Designing a nanobody against a DUF5629 protein

The surface this nanobody covers is a set of strands and neighboring loops on a DUF5629 domain-containing protein from Gammaproteobacteria. It mixes exposed hydrophobic side chains with acidic and basic ones.

Target: MTTQRYLLDELETADMLEIDGLHAWRFELNENLLDQADLAAEADQPFASEDWVLAVESLDGRTRREWRFSYNAVMEAEPQADGESWRLTTGEGAYQLRCLGAVSASGEDE

Starting nanobody: QVQLQESGGGLVQAGGSLRLSCAASGNIDSDNPMGWYRQAPGKEREFVAAISRRGTTAYADSVKGRFTISRDNAKNTVYLQMNSLKPEDTAVYYCASNGLEYWGQGTQVTVSS

The predicted pose of the binder on its target:
Amino acid sequence: MTTQRYLLDELETADMLEIDGLHAWRFELNENLLDQADLAAEADQPFASEDWVLAVESLDGRTRREWRFSYNAVMEAEPQADGESWRLTTGEGAYQLRCLGAVSASGEDE
Amino acid sequence: QVQLQESGGGLVQAGGSLRLSCAASGNIDSDNPMGWYRQAPGKEREFVAAISRRGTTAYADSVKGRFTISRDNAKNTVYLQMNSLKPEDTAVYYCASNGLEYWGQGTQVTVSS
């Protein structure tokens, strides 16, 4: 078990997300891409992709907001000093993401 | 198919309290939270609070510390305890489930100054 924190691990157990302070009423992980990453890991091979791994949807008044983040962007996300949020950077900008209700594989707090 | 029934709205003086209930029936999606949205006259519907089946909560900044969301999983019922009410909390409050696919009819909350 690594002590490195990864956003993807929190996403796999999260109950709810916030993105830039907005409640995300829905999010989705790309299971096909995650399966490919798992296979690479079992073969002791690196894995990288610009295909989406995380899709997030929010409702802001009448405006539906949608974001898609690549595997690479999610894996490169930087944990923030508050211990709760992550900074994702893409070619379109930077985003702050919070995973609510996430639990580690051992059930330990982070 | 999911049906949501809200109750508990009404008229209250500023500083007062109300408790809203939302009884849910049908095929509730455990992967998505249940929650409350509100819409004041002339404004867009806005997020108030949400709670997951495991009890994880989220709140809009404008209600943190004053409102508390809770749920009774055995009854498939979600509650919103609203304390220290302000006139700006006046709105129709809607219960939502299954990733905002299902909505209740709404219950009016009016807070007089």
């Amino acid at each position: 078990m690594t002590t490195q924190r990864y956003l993807l691990d929190e996403l796999e157990t999260a109950d709810m997300l916030e993105i830039d302070g907005l409640h995300a009423w829905r999010f989705e992980l790309n299971e096909n891409l995650l399966d490919q990453a798992d296979l690479a890991a079992e073969a002791d091979q690196p894995f990288a992709s610009e295909d989406w791994v995380l899709a997030v949807e929010s409702l802001d008044g009448r405006t539906r907001r949608e974001w898609r983040f690549s595997y690479n962007a999610v894996m490169e996300a930087e944990p923030q000093a508050d211990g709760e949020s992550w900074r994702l950077t893409t070619g379109e900008g930077a985003y702050q993401l919070r995973c609510l209700g996430a639990v580690s594989a051992s059930g330990e707090d982070e | 198919q999911v049906q949501l029934q809200e109750s508990g709205g009404g008229l209250v003086q500023a500083g007062g309290s109300l408790r809203l209930s939302c009884a849910a029936s049908g095929n509730i999606d455990s992967d998505n939270p249940m929650g409350w949205y509100r819409q004041a006259p002339g404004k867009e519907r806005e997020f108030v609070a949400a709670i997951s089946r495991r009890g994880t909560t989220a709140y809009a900044d404008s209600v943190k510390g004053r409102f508390t969301i809770s749920r009774d999983n055995a009854k498939n019922t979600v509650y919103l305890q609203m304390n220290s009410l302000k006139p700006e909390d006046t709105a129709v409050y809607y219960c939502a489930s299954n990733g905002l696919e299902y909505w209740g009819q709404g219950t009016q909350v009016t807070v007089s100054s």

Structures and binding changes all come from a prediction model, and nothing here is measured. Numbering runs sequentially along each chain, without an antibody scheme. Edits are always in the binder and are compared with the parent sequence, meaning the best design so far.

Trial 1. D31A removes a CDR1 aspartate that only grazes target D15. The edit is predicted to be harmless, and the parent sequence stays. Alanine makes no steady contact, so this position probably contributes little.

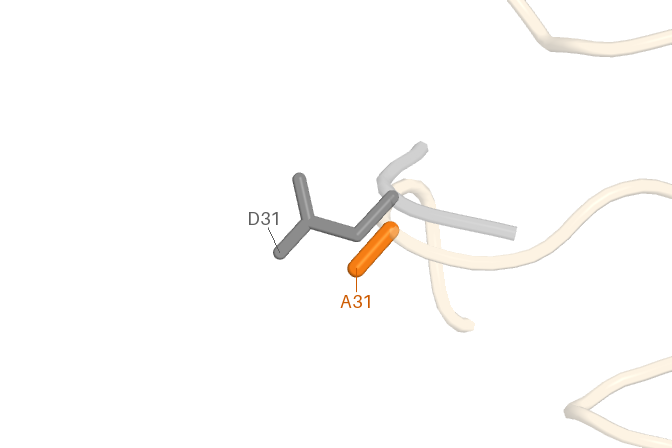
D31A, with no target residue near enough to draw; close-ups show old side chains in gray, new ones in orange and target residues in blue. In every panel, a dashed line is a polar contact in that particular model; the text goes by what most predictions agree on, which may be fewer bonds.

Trial 2. P33F/T56F replaces a CDR1 proline resting on target M16 and a CDR2 threonine that hydrogen-bonds to target D15 and touches target M16 and L100. Predicted affinity is far lower, and the pair is dropped. The model cannot place this variant reliably. The rings may crowd M16, but neither can be blamed separately.

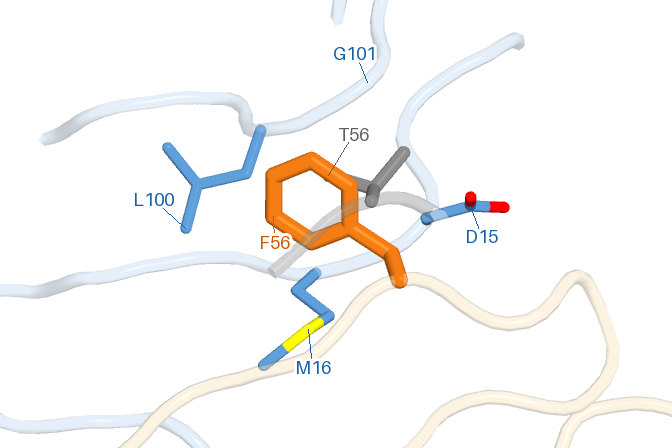
T56F with target D15, M16, L100 and G101.

Trial 3. S52G removes a CDR2 hydroxyl that hydrogen-bonds to target D15. Predicted affinity is about the same, so serine stays. Binder R54 loses its salt bridge to D15, but the backbones of binder R53 and R54 now hydrogen-bond to that residue, which may compensate.

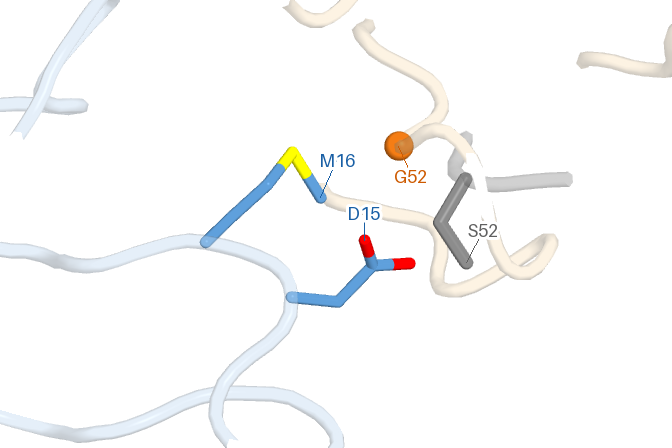
S52G with target D15 and M16.

Trial 4. P33N/E101D changes the proline on target M16 and a CDR3 glutamate with no steady contact. The calculation favors the pair, which becomes the parent sequence. Binder N33 hydrogen-bonds to the backbone of target D15, something proline cannot do, and binder D101 forms a salt bridge with target R26. Either or both could explain the gain.

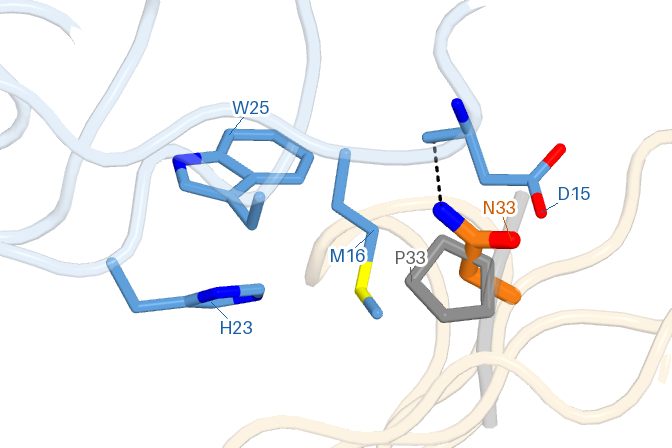
P33N with target D15, M16, H23 and W25.

Trial 5. R54Y replaces a CDR2 arginine that salt-bridges to target D15 and hydrogen-bonds to the backbone of target T13 and G101. The calculation is indifferent, and arginine stays. Tyrosine lies against D15, and binder N33 loses its hydrogen bond. New packing elsewhere, on target W25 and H23, may offset the lost polar contacts.

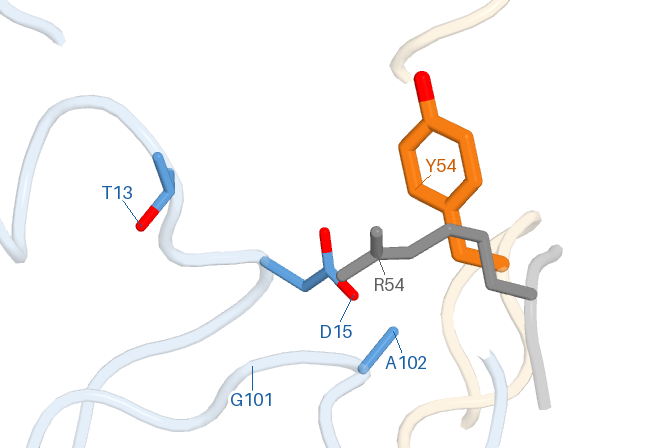
R54Y with target T13, D15, G101 and A102.

Trial 6. N33F replaces the asparagine bonded to the backbone of target D15. It is predicted to destabilize the complex and is dropped. The ring packs on target H23 and W25, but apparently this does not repay the lost hydrogen bond. Binder R45 also ends up near the like-charged target R62.

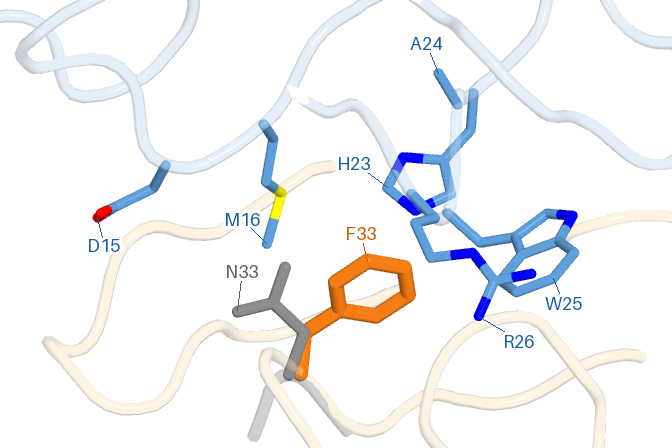
N33F with target D15, M16, H23, A24, W25 and R26.

Trial 7. N33Y/N98L changes that same asparagine and another in CDR3 that brushes target W25 and R26. The pair is expected to hurt, so the parent sequence stands. Tyrosine packs on target M16 and W25, and leucine on W25. The lost hydrogen bond may again matter, though this trial cannot separate the edits.

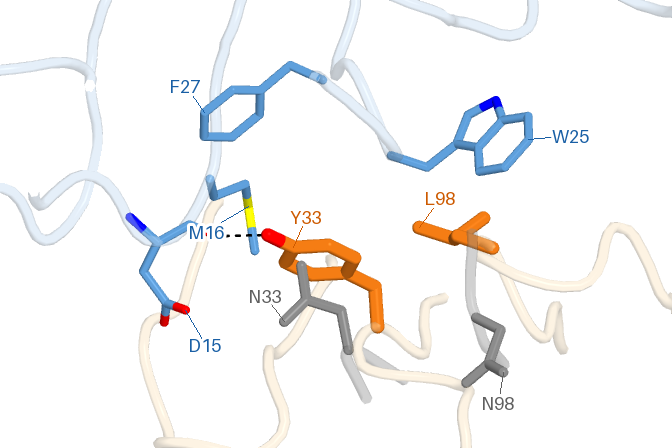
N33Y/N98L with target D15, M16, W25 and F27.

Trial 8. A50K/D101Y replaces a CDR2 alanine in light contact with target M16 and H23, along with the aspartate paired with target R26. The calculation strongly disfavors the pair, and it is discarded. No reliable binding arrangement emerges. Burying a long, charged lysine and giving up the salt bridge are both plausible costs.

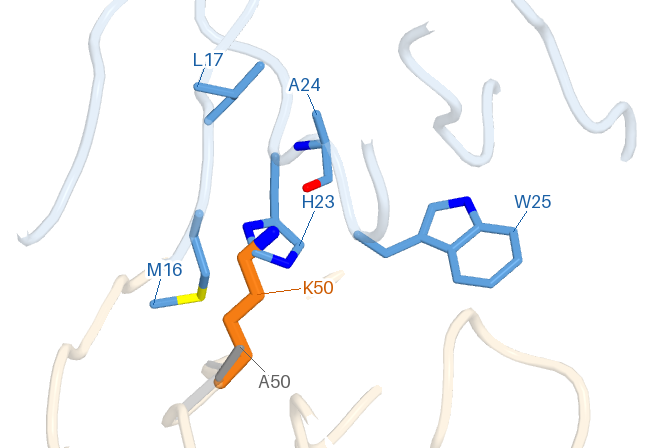
A50K, overlaid on the parent sequence's pose, with target M16, L17, H23, A24 and W25.

Trial 9. A58D puts a carboxylate where a CDR2 alanine rests on target M16. Predicted affinity is higher, and the edit is carried forward. Aspartate keeps that contact, reaches target E18 and L100, and hydrogen-bonds to target H23. These gains seem to outweigh sitting near the negative charge of E18.

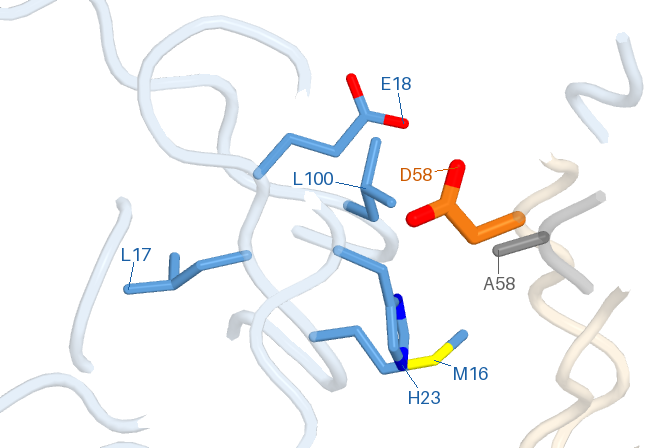
A58D with target M16, L17, E18, H23 and L100.

Trial 10. A50Y enlarges the alanine that skims target M16 and H23. It is predicted to be very harmful, and alanine stays. Tyrosine does pack on M16, but the space is probably too tight to take a ring without disturbing the fit.

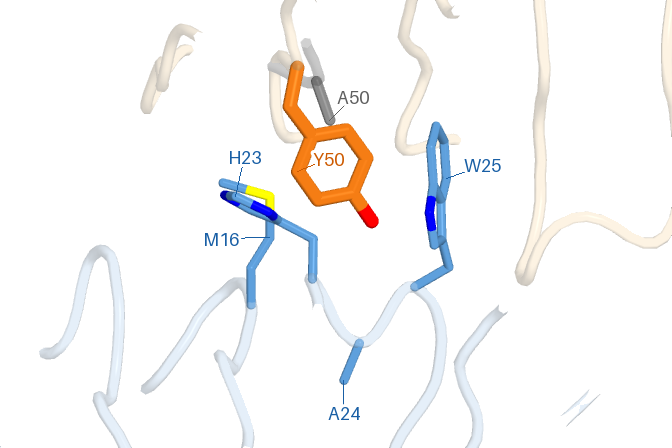
A50Y with target M16, H23, A24 and W25.

Trial 11. N98Q/L100V alters two binder CDR3 residues, an asparagine grazing target R26 and a leucine lying on target W25 and L59. Predicted affinity barely moves, and the parent sequence is unchanged. Valine keeps the leucine's partners while glutamine stays peripheral, which may explain the tolerance.

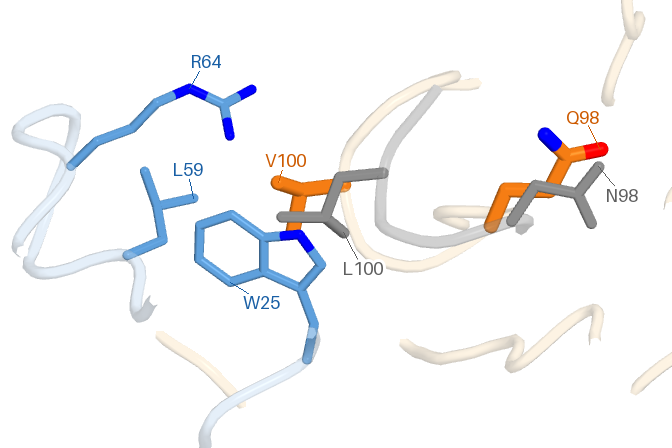
N98Q/L100V with target W25, L59 and R64.

Trial 12. A50V/G55T changes the alanine near target M16 and H23, plus a CDR2 glycine with no steady contact. The pair is disfavored by the calculation and dropped. Valine packs on both target residues, while threonine finds no partner. Crowding at position 50 is possible, but so is loop strain from losing glycine.

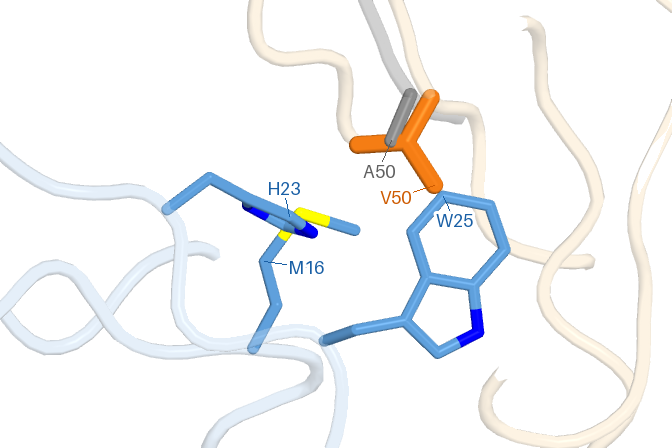
A50V with target M16, H23 and W25.

Trial 13. G99V adds a side chain to a CDR3 glycine that lightly touches target W25 and R26. It is predicted to stabilize the complex and joins the parent sequence. Valine itself only grazes R26, but the backbones of binder N98 and L100 now hydrogen-bond to that arginine, although binder L100 leaves W25. The benefit is probably indirect, with a branched residue restricting the loop to a useful shape.

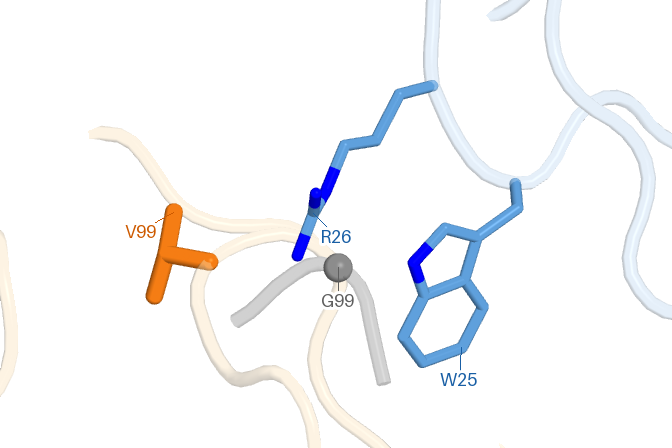
G99V with target W25 and R26.

Trial 14. N32D/D58S changes a CDR1 asparagine without steady contacts and the aspartate that bonds to target H23 and touches target E18 and L100. Predicted affinity falls sharply, and the pair is discarded. Serine hydrogen-bonds to E18 instead of H23, and binder L100 loses its backbone bond to target R26. Relieving the repulsion with E18 is apparently not enough, though D32, which also lacks a partner, may share the blame.

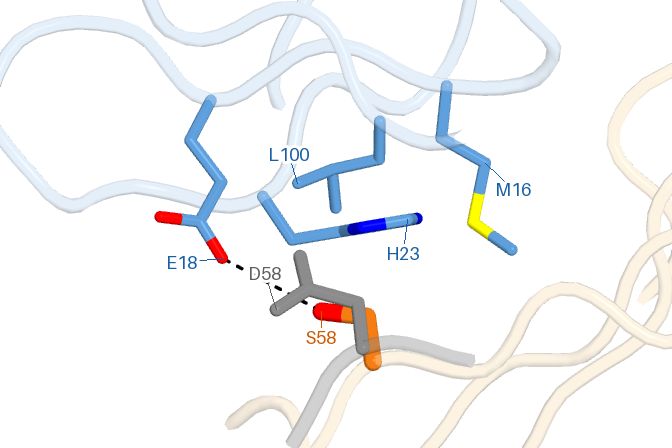
D58S with target M16, E18, H23 and L100.

Trial 15. T57G strips a CDR2 threonine that only skims target M16 and L100. The edit is expected to hurt, so threonine stays. Local contacts are unchanged and do not explain this. Glycine may loosen the segment between binder T56 and D58. Farther off, binder L100 loses its bond to target R26, while binder D101 gains a salt bridge to target R64.

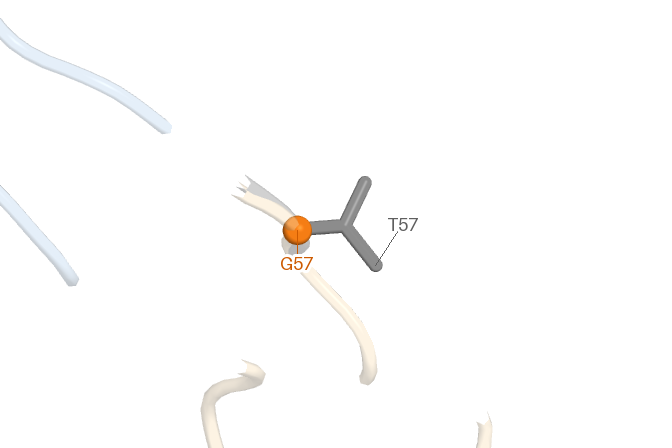
T57G, with no target residue near enough to draw.

Trial 16. D31N/T56I changes a non-contacting aspartate and the threonine that hydrogen-bonds to target D15 and touches target L100 and G101. The pair is predicted to be harmless but is not adopted. Isoleucine keeps the packing and adds target M16, perhaps making up for the missing hydroxyl. Binder N31 has no steady partner.

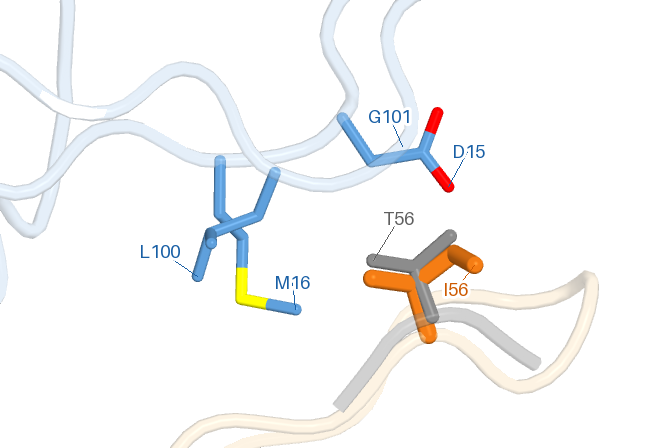
T56I with target D15, M16, L100 and G101.

Trial 17. N98L replaces the asparagine whose backbone hydrogen-bonds to target R26. Predicted affinity is lower, and the edit is dropped. Leucine packs on target W25, but binder Y37 and A96 lose their contacts there, and the CDR3 backbone bonds to R26 disappear. Leucine seems to compete for the tryptophan and shift the loop.

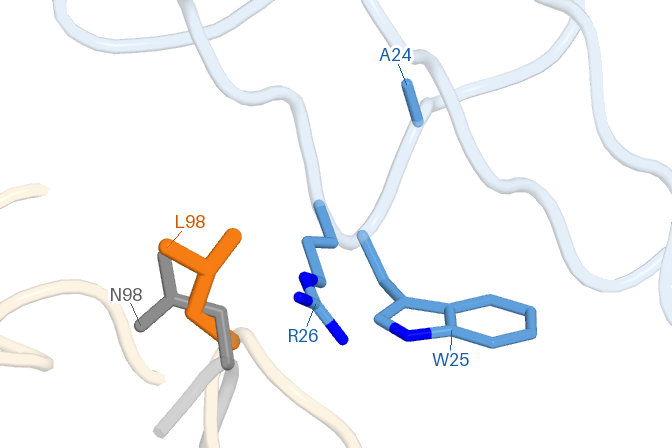
N98L with target A24, W25 and R26.

The best design is the parent sequence from trial 13, carrying P33N/A58D/G99V/E101D. The calculation favors it far above the start, with moderate confidence in the interface.

Final nanobody: QVQLQESGGGLVQAGGSLRLSCAASGNIDSDNNMGWYRQAPGKEREFVAAISRRGTTDYADSVKGRFTISRDNAKNTVYLQMNSLKPEDTAVYYCASNVLDYWGQGTQVTVSS

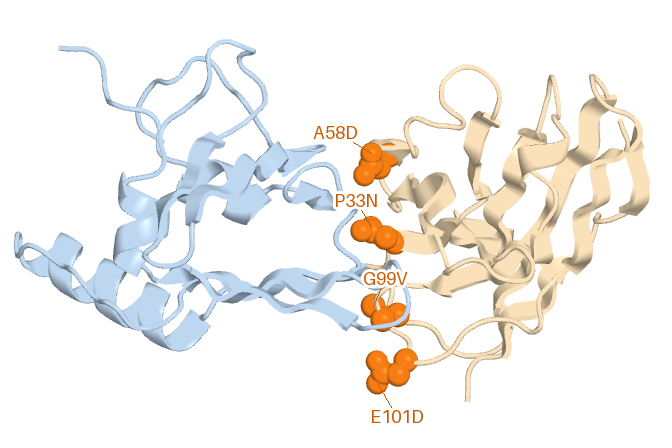
The final complex, with the target in pale blue, the binder in pale orange and side chains that differ from the start as orange spheres.

So what does this target want? The predictions favor hydrogen-bond donors around target D15. Asparagine at binder position 33 does better than phenylalanine, while binder S52, R54 and T56 each tolerate a replacement that brings compensating contacts. Near target M16 and H23, they favor a small alanine at binder position 50 and an aspartate at 58, with threonine kept at 57.

Target R26 is best served in the model by the CDR3 backbone and binder D101, with valine at 99 and a polar residue at 98. Target W25 and L59 take hydrophobic packing from binder Y37, with A96 on the former and W103 on the latter. Binder E44, R45 and F47 meet the target's L59 to R62 loop, though none of these supporting residues is varied here.

The predictions argue against bulk at binder position 50, aromatic rings at 33, glycine at 57 and leucine at 98. Extra hydrophobic contact is not expected to help when it displaces the surrounding polar interactions.